# Side-chain edits in a nanobody against a rhodanese domain-containing protein

The target was a rhodanese domain-containing protein from Pseudomonadota.

Target sequence: MSDKILHELSPTEVKAKMDAGEVVVIDVREPREYGAERIPGAFNFPLSTFDASALPTGGKPVILHCGVGKRSAMAAQKCFDGGAAEATHMAGGLGEWKQAGLPLIVTDPETGQPELKG

Starting nanobody, numbered sequentially along the chain: QVQLVESGGGMVQPGGSLRLSCAASGFTGRILFDSWVRRAPGKGPEWVSDIDDDGGDTYYADSVKGRFTISRDNAKNTLYLQMNSLKPEDTALYYCVKVNLERNRLRHSWGQGTQVTVSS

In silico complex, binder last:
């Protein structure tokens, strides 16, 4: 059977690649999770409606992420089912991103306004 | 040696229910999620449902949403699929799959399958 390669990058590695414009970061959490808090510049492609053929094209590698790294592995499997030989996700997901103190957009639950933190 | 044994399949009339079980043993590595996948006669594999290793996140194919429920009992190392309101198009060989990550490889362990036949 096909064992496929799932590369893991740390949050600081992902941040560096985003700053360099080298990757597209895809958040596979549900829209309500994404709206409440998210990585600046990441796009939301929820796992519940994930379509690997609709992921961004144009020459940049995709890095998948979720909350802790489990749902992004499910998304990677969907990419493999669509023919990809490899996929990349962020180890530890948004949880590890926050622990590393990296930038985060957070929606204030009282005002509904997004704020940049970190 | 990883071993997965499905059970609970059988013949039912449309509208009936079945509960599939998948007992796992010998599993090593970092488990990420489990899946049910089915293969209807003359067709390729079709993903049915995913559940993460602690049971917190579940996902379903549109064709089974609202009718099937994936669950797990970690004390028994057993995965379940409760199938309600069964239709003839649910007829298939149902496989459980455990997915783990070892040394950057997303490895899949498959059972032998259990047959579900829905007919009047």
């Amino acid at each position: 059977m096909s064992d496929k390669i799932l590369h893991e990058l740390s949050p600081t590695e992902v941040k560096a690649k985003m700053d360099a414009g080298e990757v597209v970061v895809i958040d596979v959490r549900e829209p309500r999770e994404y709206g409440a808090e998210r990585i600046p510049g990441a796009f939301n492609f929820p796992l519940s409606t994930f379509d690997a053929s609709a992921l961004p094209t144009g020459g940049k590698p995709v890095i998948l992420h979720c909350g802790v790294g489990k749902r992004s592995a499910m998304a990677a499997q969907k990419c493999f089912d669509g023919g990809a030989a490899e996929a990349t996700h962020m180890a530890g997901g948004l949880g590890e991103w926050k622990q590393a103190g990296l930038p985060l957009i957070v929606t204030d639950p009282e005002t509904g306004q997004p704020e940049l933190k970190g | 040696q990883v071993q997965l044994v499905e059970s609970g399949g059988g013949m039912v009339q449309p509208g009936g229910s079945l509960r599939l079980s998948c007992a796992a043993s010998g599993f090593t590595g970092r488990i990420l999620f489990d899946s049910w996948v089915r293969r209807a006669p003359g067709k390729g594999p079709e993903w049915v449902s995913d559940i993460d290793d602690d049971g917190g996140d579940t996902y379903y194919a549109d064709s089974v949403k609202g009718r099937f429920t994936i669950s797990r009992d970690n004390a028994k190392n057993t995965l379940y699929l409760q199938m309600n309101s069964l239709k003839p198009e649910d007829t298939a060989l149902y496989y459980c799959v455990k997915v783990n990550l070892e040394r950057n490889r997303l490895r899949h362990s498959w059972g032998q399958g259990t047959q579900v036949t829905v007919s009047s």

All structures and outcomes here were computed predictions, and none was confirmed by experiment.

## 1. Leucine 106 to glutamine, histidine 108 to phenylalanine

The starting nanobody served as the first reference. In its CDR3 loop, Leu106 touched target Phe80 and made a backbone hydrogen bond to target Lys4, while His108 lay against target Gln77 and hydrogen-bonded to it. The double mutant scored far below the reference. It could not be placed reliably on the target, so no contacts explained the loss, and neither edit could be blamed alone.

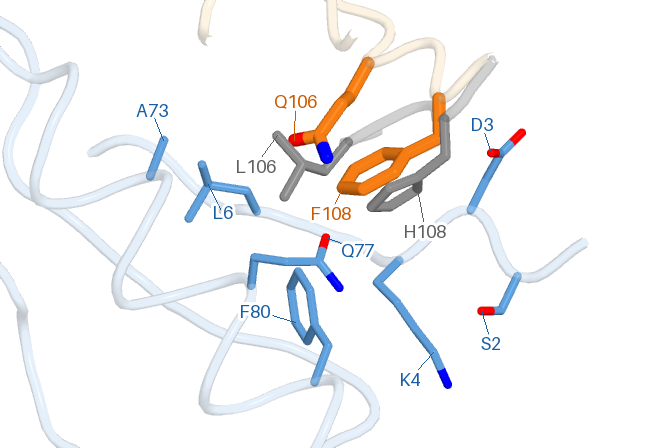
Leucine 106 to glutamine and histidine 108 to phenylalanine, overlaid on the earlier pose, with old side chains gray, new ones orange and target residues, including Lys4, Gln77 and Phe80, blue. Throughout, dashed lines are the polar contacts of just the one model drawn; the description keeps to bonds found in a majority of the models.

## 2. Leucine 106 to methionine

Leu106, beside target Lys4 and Phe80, was next changed alone. Predicted affinity rose, and this mutant became the reference. Met106 kept the old contacts and also reached target Leu6, probably because a longer, flexible side chain fitted this hydrophobic patch better.

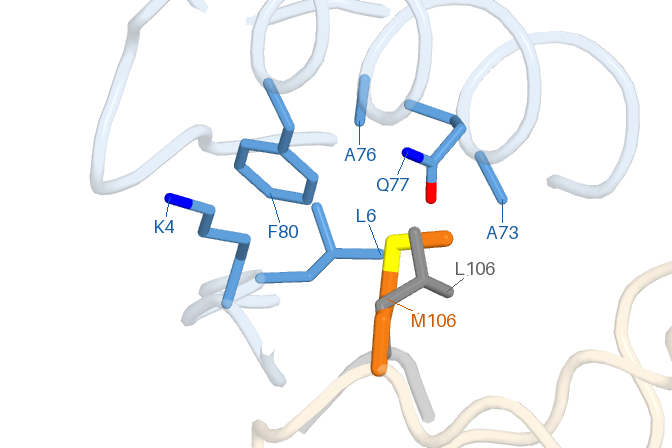
Leucine 106 to methionine, near target Lys4, Leu6 and Phe80.

## 3. Asparagine 104 to glycine

Asn104 in CDR3 was hydrogen-bonded, backbone to backbone, with Leu6 on a target strand. The edit was predicted to be deleterious and was dropped. Gly104 kept that bond, and the binder even gained contacts elsewhere, so the contacts did not explain the result. Glycine may have made the loop more flexible and costlier to order.

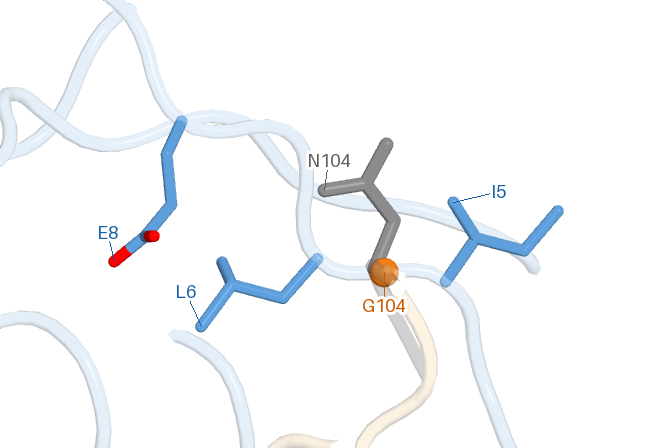
Asparagine 104 to glycine, beside target Ile5, Leu6 and Glu8.

## 4. Asparagine 104 to arginine

The same asparagine, paired with target Leu6, was exchanged for a long, positive residue. The mutant scored about level with the reference and was not kept. Arg104 retained the backbone bond and added a hydrogen bond to target His7. Such a bond may bring little when water can satisfy both partners.

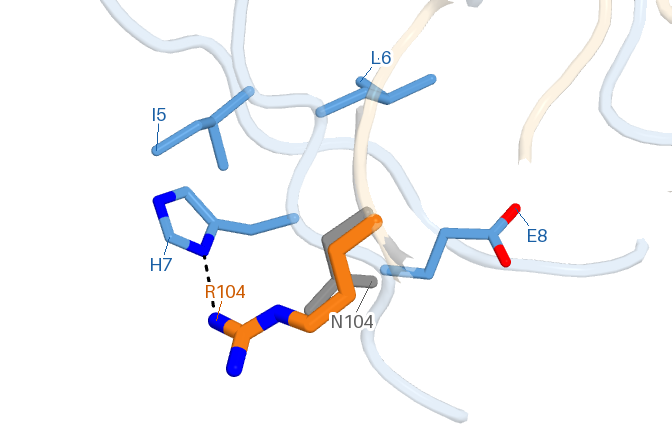
Asparagine 104 to arginine, along target Ile5, Leu6, His7 and Glu8.

## 5. Aspartate 57 to phenylalanine

Asp57 in CDR2 rested against Arg71, on a target helix, and formed a salt bridge with it. The mutant scored above the reference and replaced it. Phe57 still lay against that arginine, although the salt bridge was gone, as was a backbone hydrogen bond between binder Ile31 and target Lys70. An aromatic ring can cover an arginine side chain without the cost of stripping water from a carboxylate, which may have outweighed those losses.

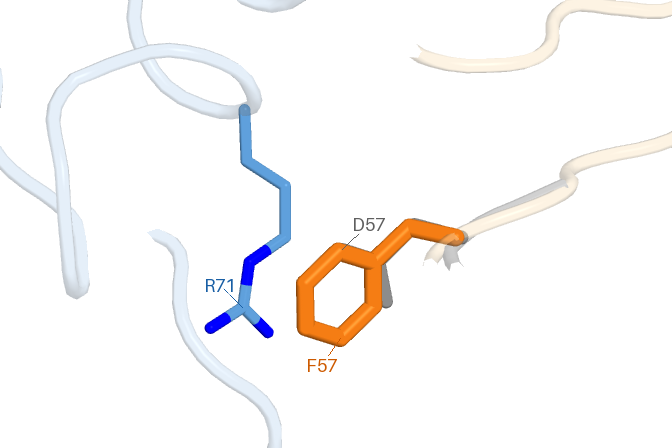
Aspartate 57 to phenylalanine, next to target Arg71.

## 6. Asparagine 104 to isoleucine

A branched, hydrophobic residue took the place of Asn104, the backbone partner of target Leu6. Predicted affinity held about steady, and asparagine stayed. Ile104 preserved the bond and touched target Ile5, while binder Ile31 regained its bond to target Lys70. With three unlike side chains scoring alike, this position seemed to work mainly through its backbone.

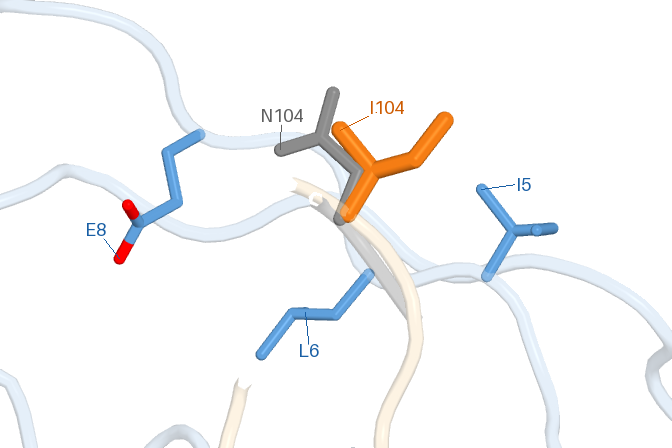
Asparagine 104 to isoleucine, beside target Ile5, Leu6 and Glu8.

## 7. Histidine 108 to asparagine

Binder His108 both leaned on target Gln77 and hydrogen-bonded to it. This edit was predicted to be beneficial and was carried forward. Asn108 kept only the hydrogen bond, and binder Met106 now touched target Gln77. The smaller amide may have supplied the polar partner while leaving room for the methionine.

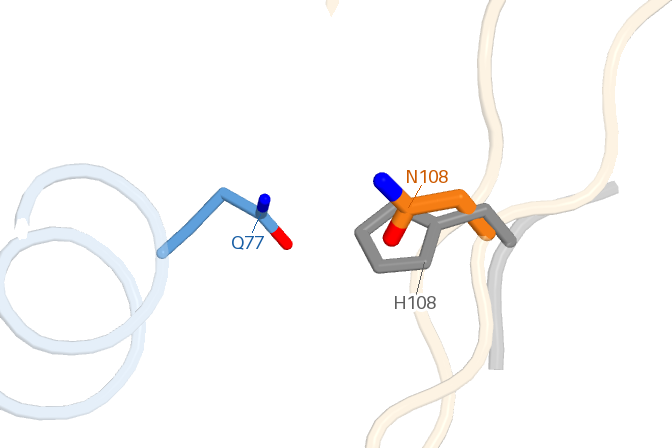
Histidine 108 to asparagine, next to target Gln77.

## 8. Phenylalanine 57 to glutamine

The ring of Phe57, lying against target Arg71, was exchanged for a polar amide. Predicted affinity fell, so phenylalanine remained. Gln57 still touched the arginine, which suggested that a broad aromatic face offered something that an uncharged side chain alone did not.

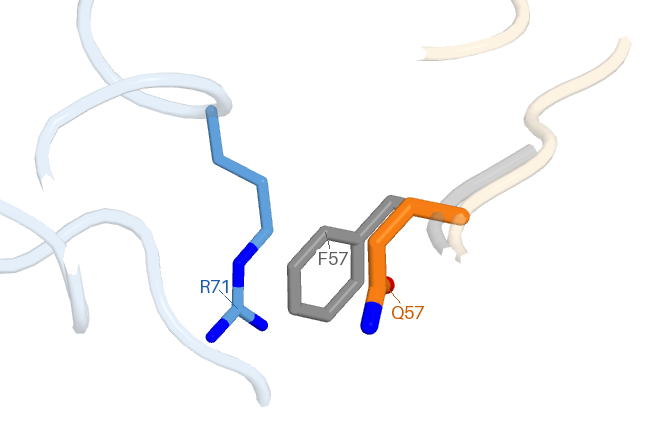
Phenylalanine 57 to glutamine, next to target Arg71.

## 9. Isoleucine 31 to glutamate, threonine 58 to alanine

Neither Ile31 in CDR1 nor Thr58 in CDR2 touched the target consistently in the reference. Together the edits raised predicted affinity, and both were kept. Glu31 made a backbone hydrogen bond to target Lys70, while Ala58 found no lasting partner. Elsewhere, binder Tyr59 gained a hydrogen bond to target Glu30 and binder Arg105 met target Ile5, but binder Asp54 lost its salt bridge to target Lys70. The gain may have come from small shifts across the interface, and could not be assigned to either edit.

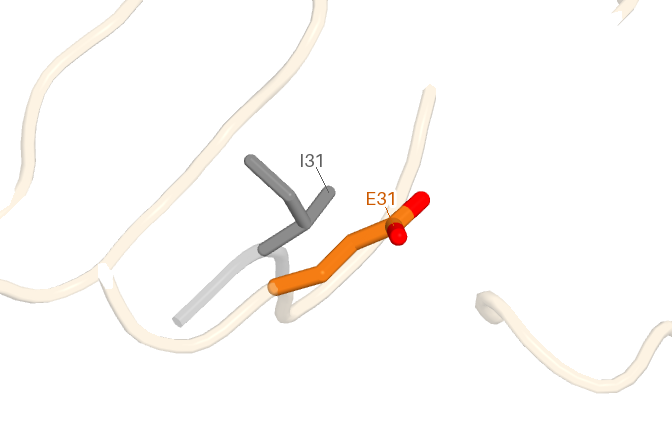
Isoleucine 31 to glutamate, with no target residue near enough to draw.

## 10. Phenylalanine 33 to methionine

Phe33 in CDR1 sat against the target's helical residues Ala73, Met74 and Gln77. Predicted affinity fell sharply, and the reference stood. Met33 no longer reached Ala73, and the binder also lost the contact of Asp50 with target Met74 and the hydrogen bonds of Glu31 and Tyr59. The rigid ring probably seated the binder on this helix in a way that a flexible chain could not.

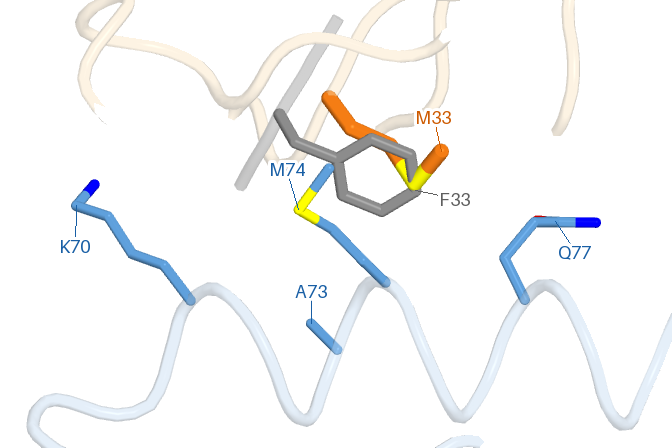
Phenylalanine 33 to methionine, facing target Ala73, Met74 and Gln77.

## 11. Leucine 32 to arginine

The neighboring CDR1 residue, Leu32, touched target Ala73. The mutant scored below the reference and was set aside. Arg32 contacted both Ala73 and Lys70 of the target, while binder Glu31 lost its bond to that lysine. Placing one positive charge beside another may have cost more than the added contact returned.

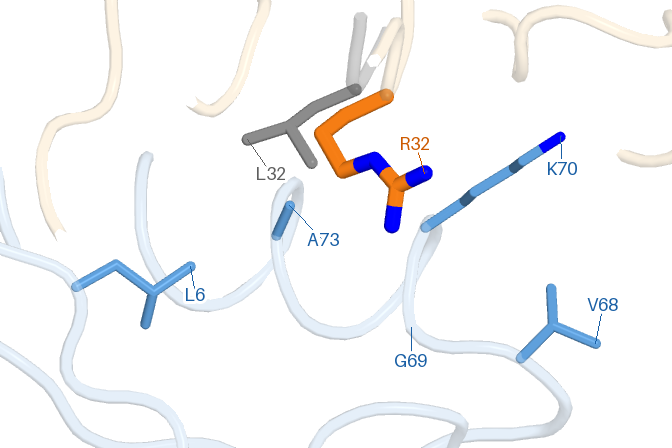
Leucine 32 to arginine, near target Leu6, Lys70 and Ala73.

## 12. Aspartate 53 to tyrosine

Asp53 in CDR2 lay against target Lys70 in a salt bridge. The edit was predicted to be neutral and was not adopted. Tyr53 had no consistent contact and binder Glu31 lost its backbone bond, but binder Asp54 formed a salt bridge with the lysine. This neighboring acid plausibly compensated.

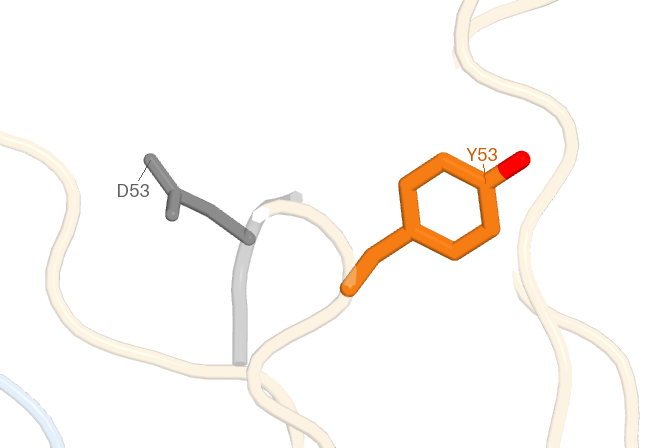
Aspartate 53 to tyrosine, with the old binder overlaid on the new pose and no target residue near enough to draw.

## 13. Leucine 32 to lysine, tyrosine 59 to alanine

Leu32 touched target Ala73, while Tyr59 in CDR2 spanned target Leu47, Ser48, Arg71 and Met74 and hydrogen-bonded to target Glu30. The pair was predicted to be strongly deleterious and was discarded. Lys32 stayed on Ala73 and formed a salt bridge with target Glu8, but Ala59 only grazed Leu47. Binder Phe57 picked up contacts with target Leu47 and Met74. Losing the tyrosine's broad footprint was a likely cause, although the lysine may have contributed.

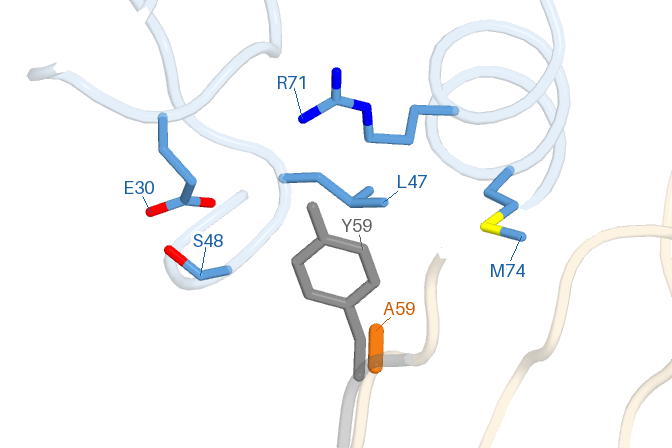
Tyrosine 59 to alanine, among target Glu30, Leu47, Ser48, Arg71 and Met74.

## 14. Leucine 32 to glutamate, phenylalanine 57 to glutamate

Acids replaced Leu32, on target Ala73, and Phe57, on target Arg71. This mutant scored far below the reference, which was retained. Glu32 still touched the alanine, but Glu57 formed no stable contact despite the arginine's opposite charge, and binder Tyr59 lost its bond to target Glu30. Both sites may prefer nonpolar surface, though the two effects were not separated.

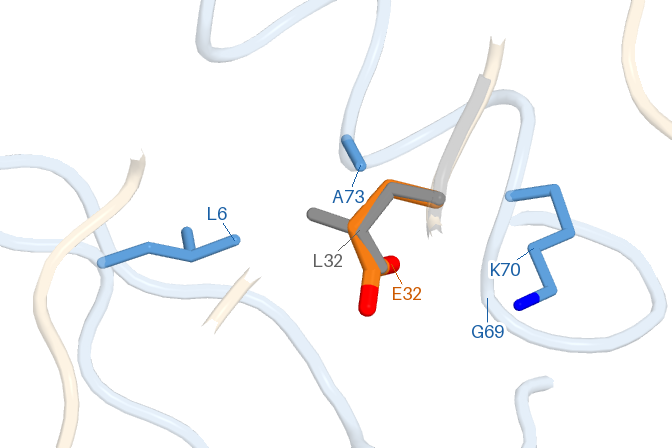
Leucine 32 to glutamate, near target Leu6, Lys70 and Ala73.

## 15. Leucine 32 to phenylalanine, tyrosine 59 to glutamate

A ring replaced Leu32 beside target Ala73, and an acid replaced Tyr59 between the target's Leu47 loop and Met74 helix. Predicted affinity dropped steeply, and neither edit was kept. Phe32 reached target Leu6, Ala73 and His89. Glu59 gained a salt bridge with target Lys78 but, of the tyrosine's partners, retained only Leu47. Removing the tyrosine was again a plausible cause, and again it was not tested alone.

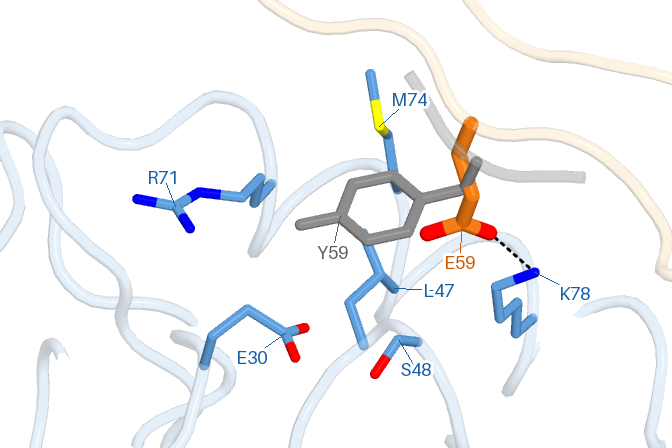
Tyrosine 59 to glutamate, among target Glu30, Leu47, Met74 and Lys78.

## 16. Phenylalanine 33 to leucine

Phe33, against target Ala73, Met74 and Gln77, was exchanged for a smaller, branched side chain. The edit was predicted to be severely deleterious and was rejected. The modelled placement was too uncertain to read contacts from. Taken with the methionine mutant, the result suggested that hydrophobicity alone could not replace the ring.

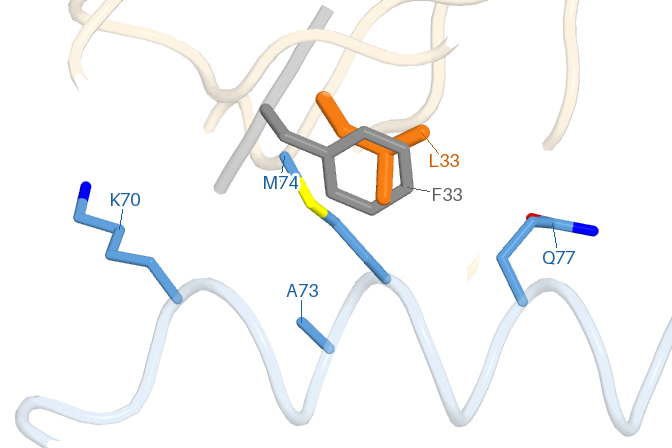
Phenylalanine 33 to leucine, shown with target Ala73, Met74 and Gln77.

## 17. Aspartate 50 to phenylalanine

Asp50 in CDR2 touched the hydrophobic Met74 of the target. The mutant scored far below the reference, so aspartate stayed. Phe50 also touched Met74, and binder Trp47 gained contacts with target Gln77 and Asp81, but binder Tyr59 lost its hold on target Glu30, Arg71 and Met74. The bulky ring probably crowded the tyrosine out of position.

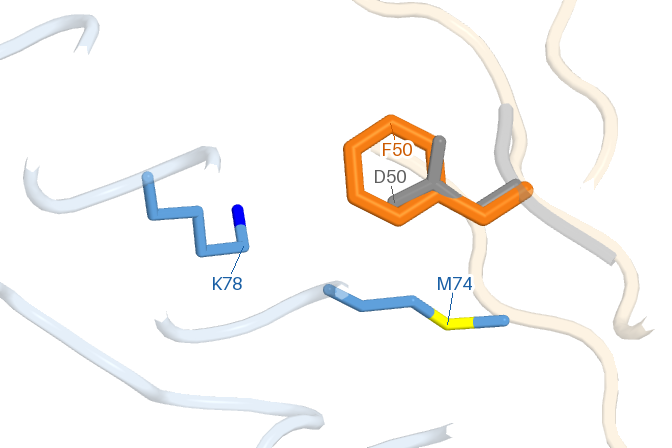
Aspartate 50 to phenylalanine, near target Met74 and Lys78.

## 18. Glutamate 31 to tyrosine

Binder Glu31 made a backbone hydrogen bond to target Lys70. Predicted affinity was essentially unchanged, and glutamate was retained. Tyr31 only brushed the lysine, suggesting that neither the bond nor the negative charge was essential here.

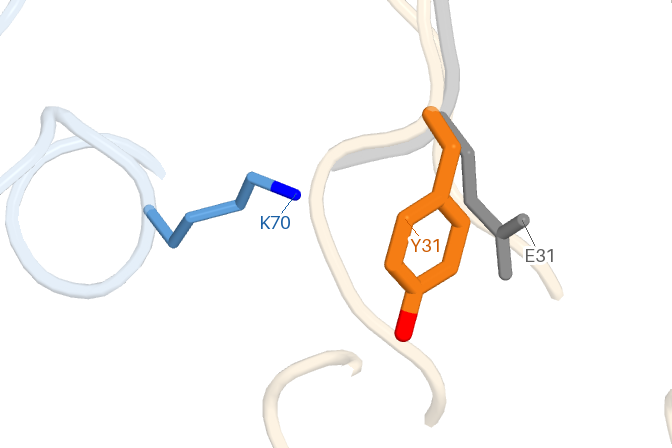
Glutamate 31 to tyrosine, near target Lys70.

## The final design and what the target favors

The best design was mutant 9, which scored far above the start and had a confidently predicted interface. It carried isoleucine 31 to glutamate, aspartate 57 to phenylalanine, threonine 58 to alanine, leucine 106 to methionine and histidine 108 to asparagine.

Final sequence: QVQLVESGGGMVQPGGSLRLSCAASGFTGRELFDSWVRRAPGKGPEWVSDIDDDGGFAYYADSVKGRFTISRDNAKNTLYLQMNSLKPEDTALYYCVKVNLERNRMRNSWGQGTQVTVSS

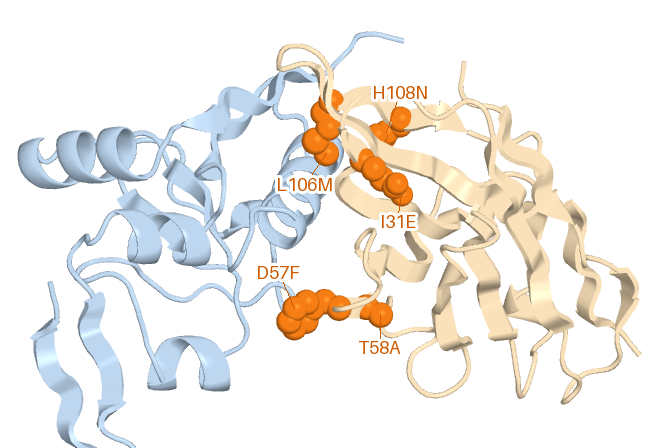
The final complex, with the target pale blue, the binder pale orange and side chains that differ from the start as orange spheres.

The predictions favored aromatic side chains against the target helix bearing Arg71, Ala73, Met74 and Gln77. The evidence was direct for binder Phe33 and Phe57, while for binder Tyr59 it came from paired edits. Leucine remained the preferred residue at binder position 32, beside target Ala73.

In CDR3, they favored backbone pairing with the target strand at Lys4 and Leu6, a flexible hydrophobic methionine at 106 reaching target Leu6 and Phe80, and a compact amide at 108 for target Gln77. Binder positions 31, 53 and 104 tolerated quite different side chains.

The binder changes they disfavored were glycine at 104, a bulky ring at 50, arginine and possibly other charges at 32, and loss of the ring at 33, 57 or, probably, 59. An added salt bridge or hydrogen bond did not ensure higher predicted affinity, and a close nonpolar fit appeared to matter more.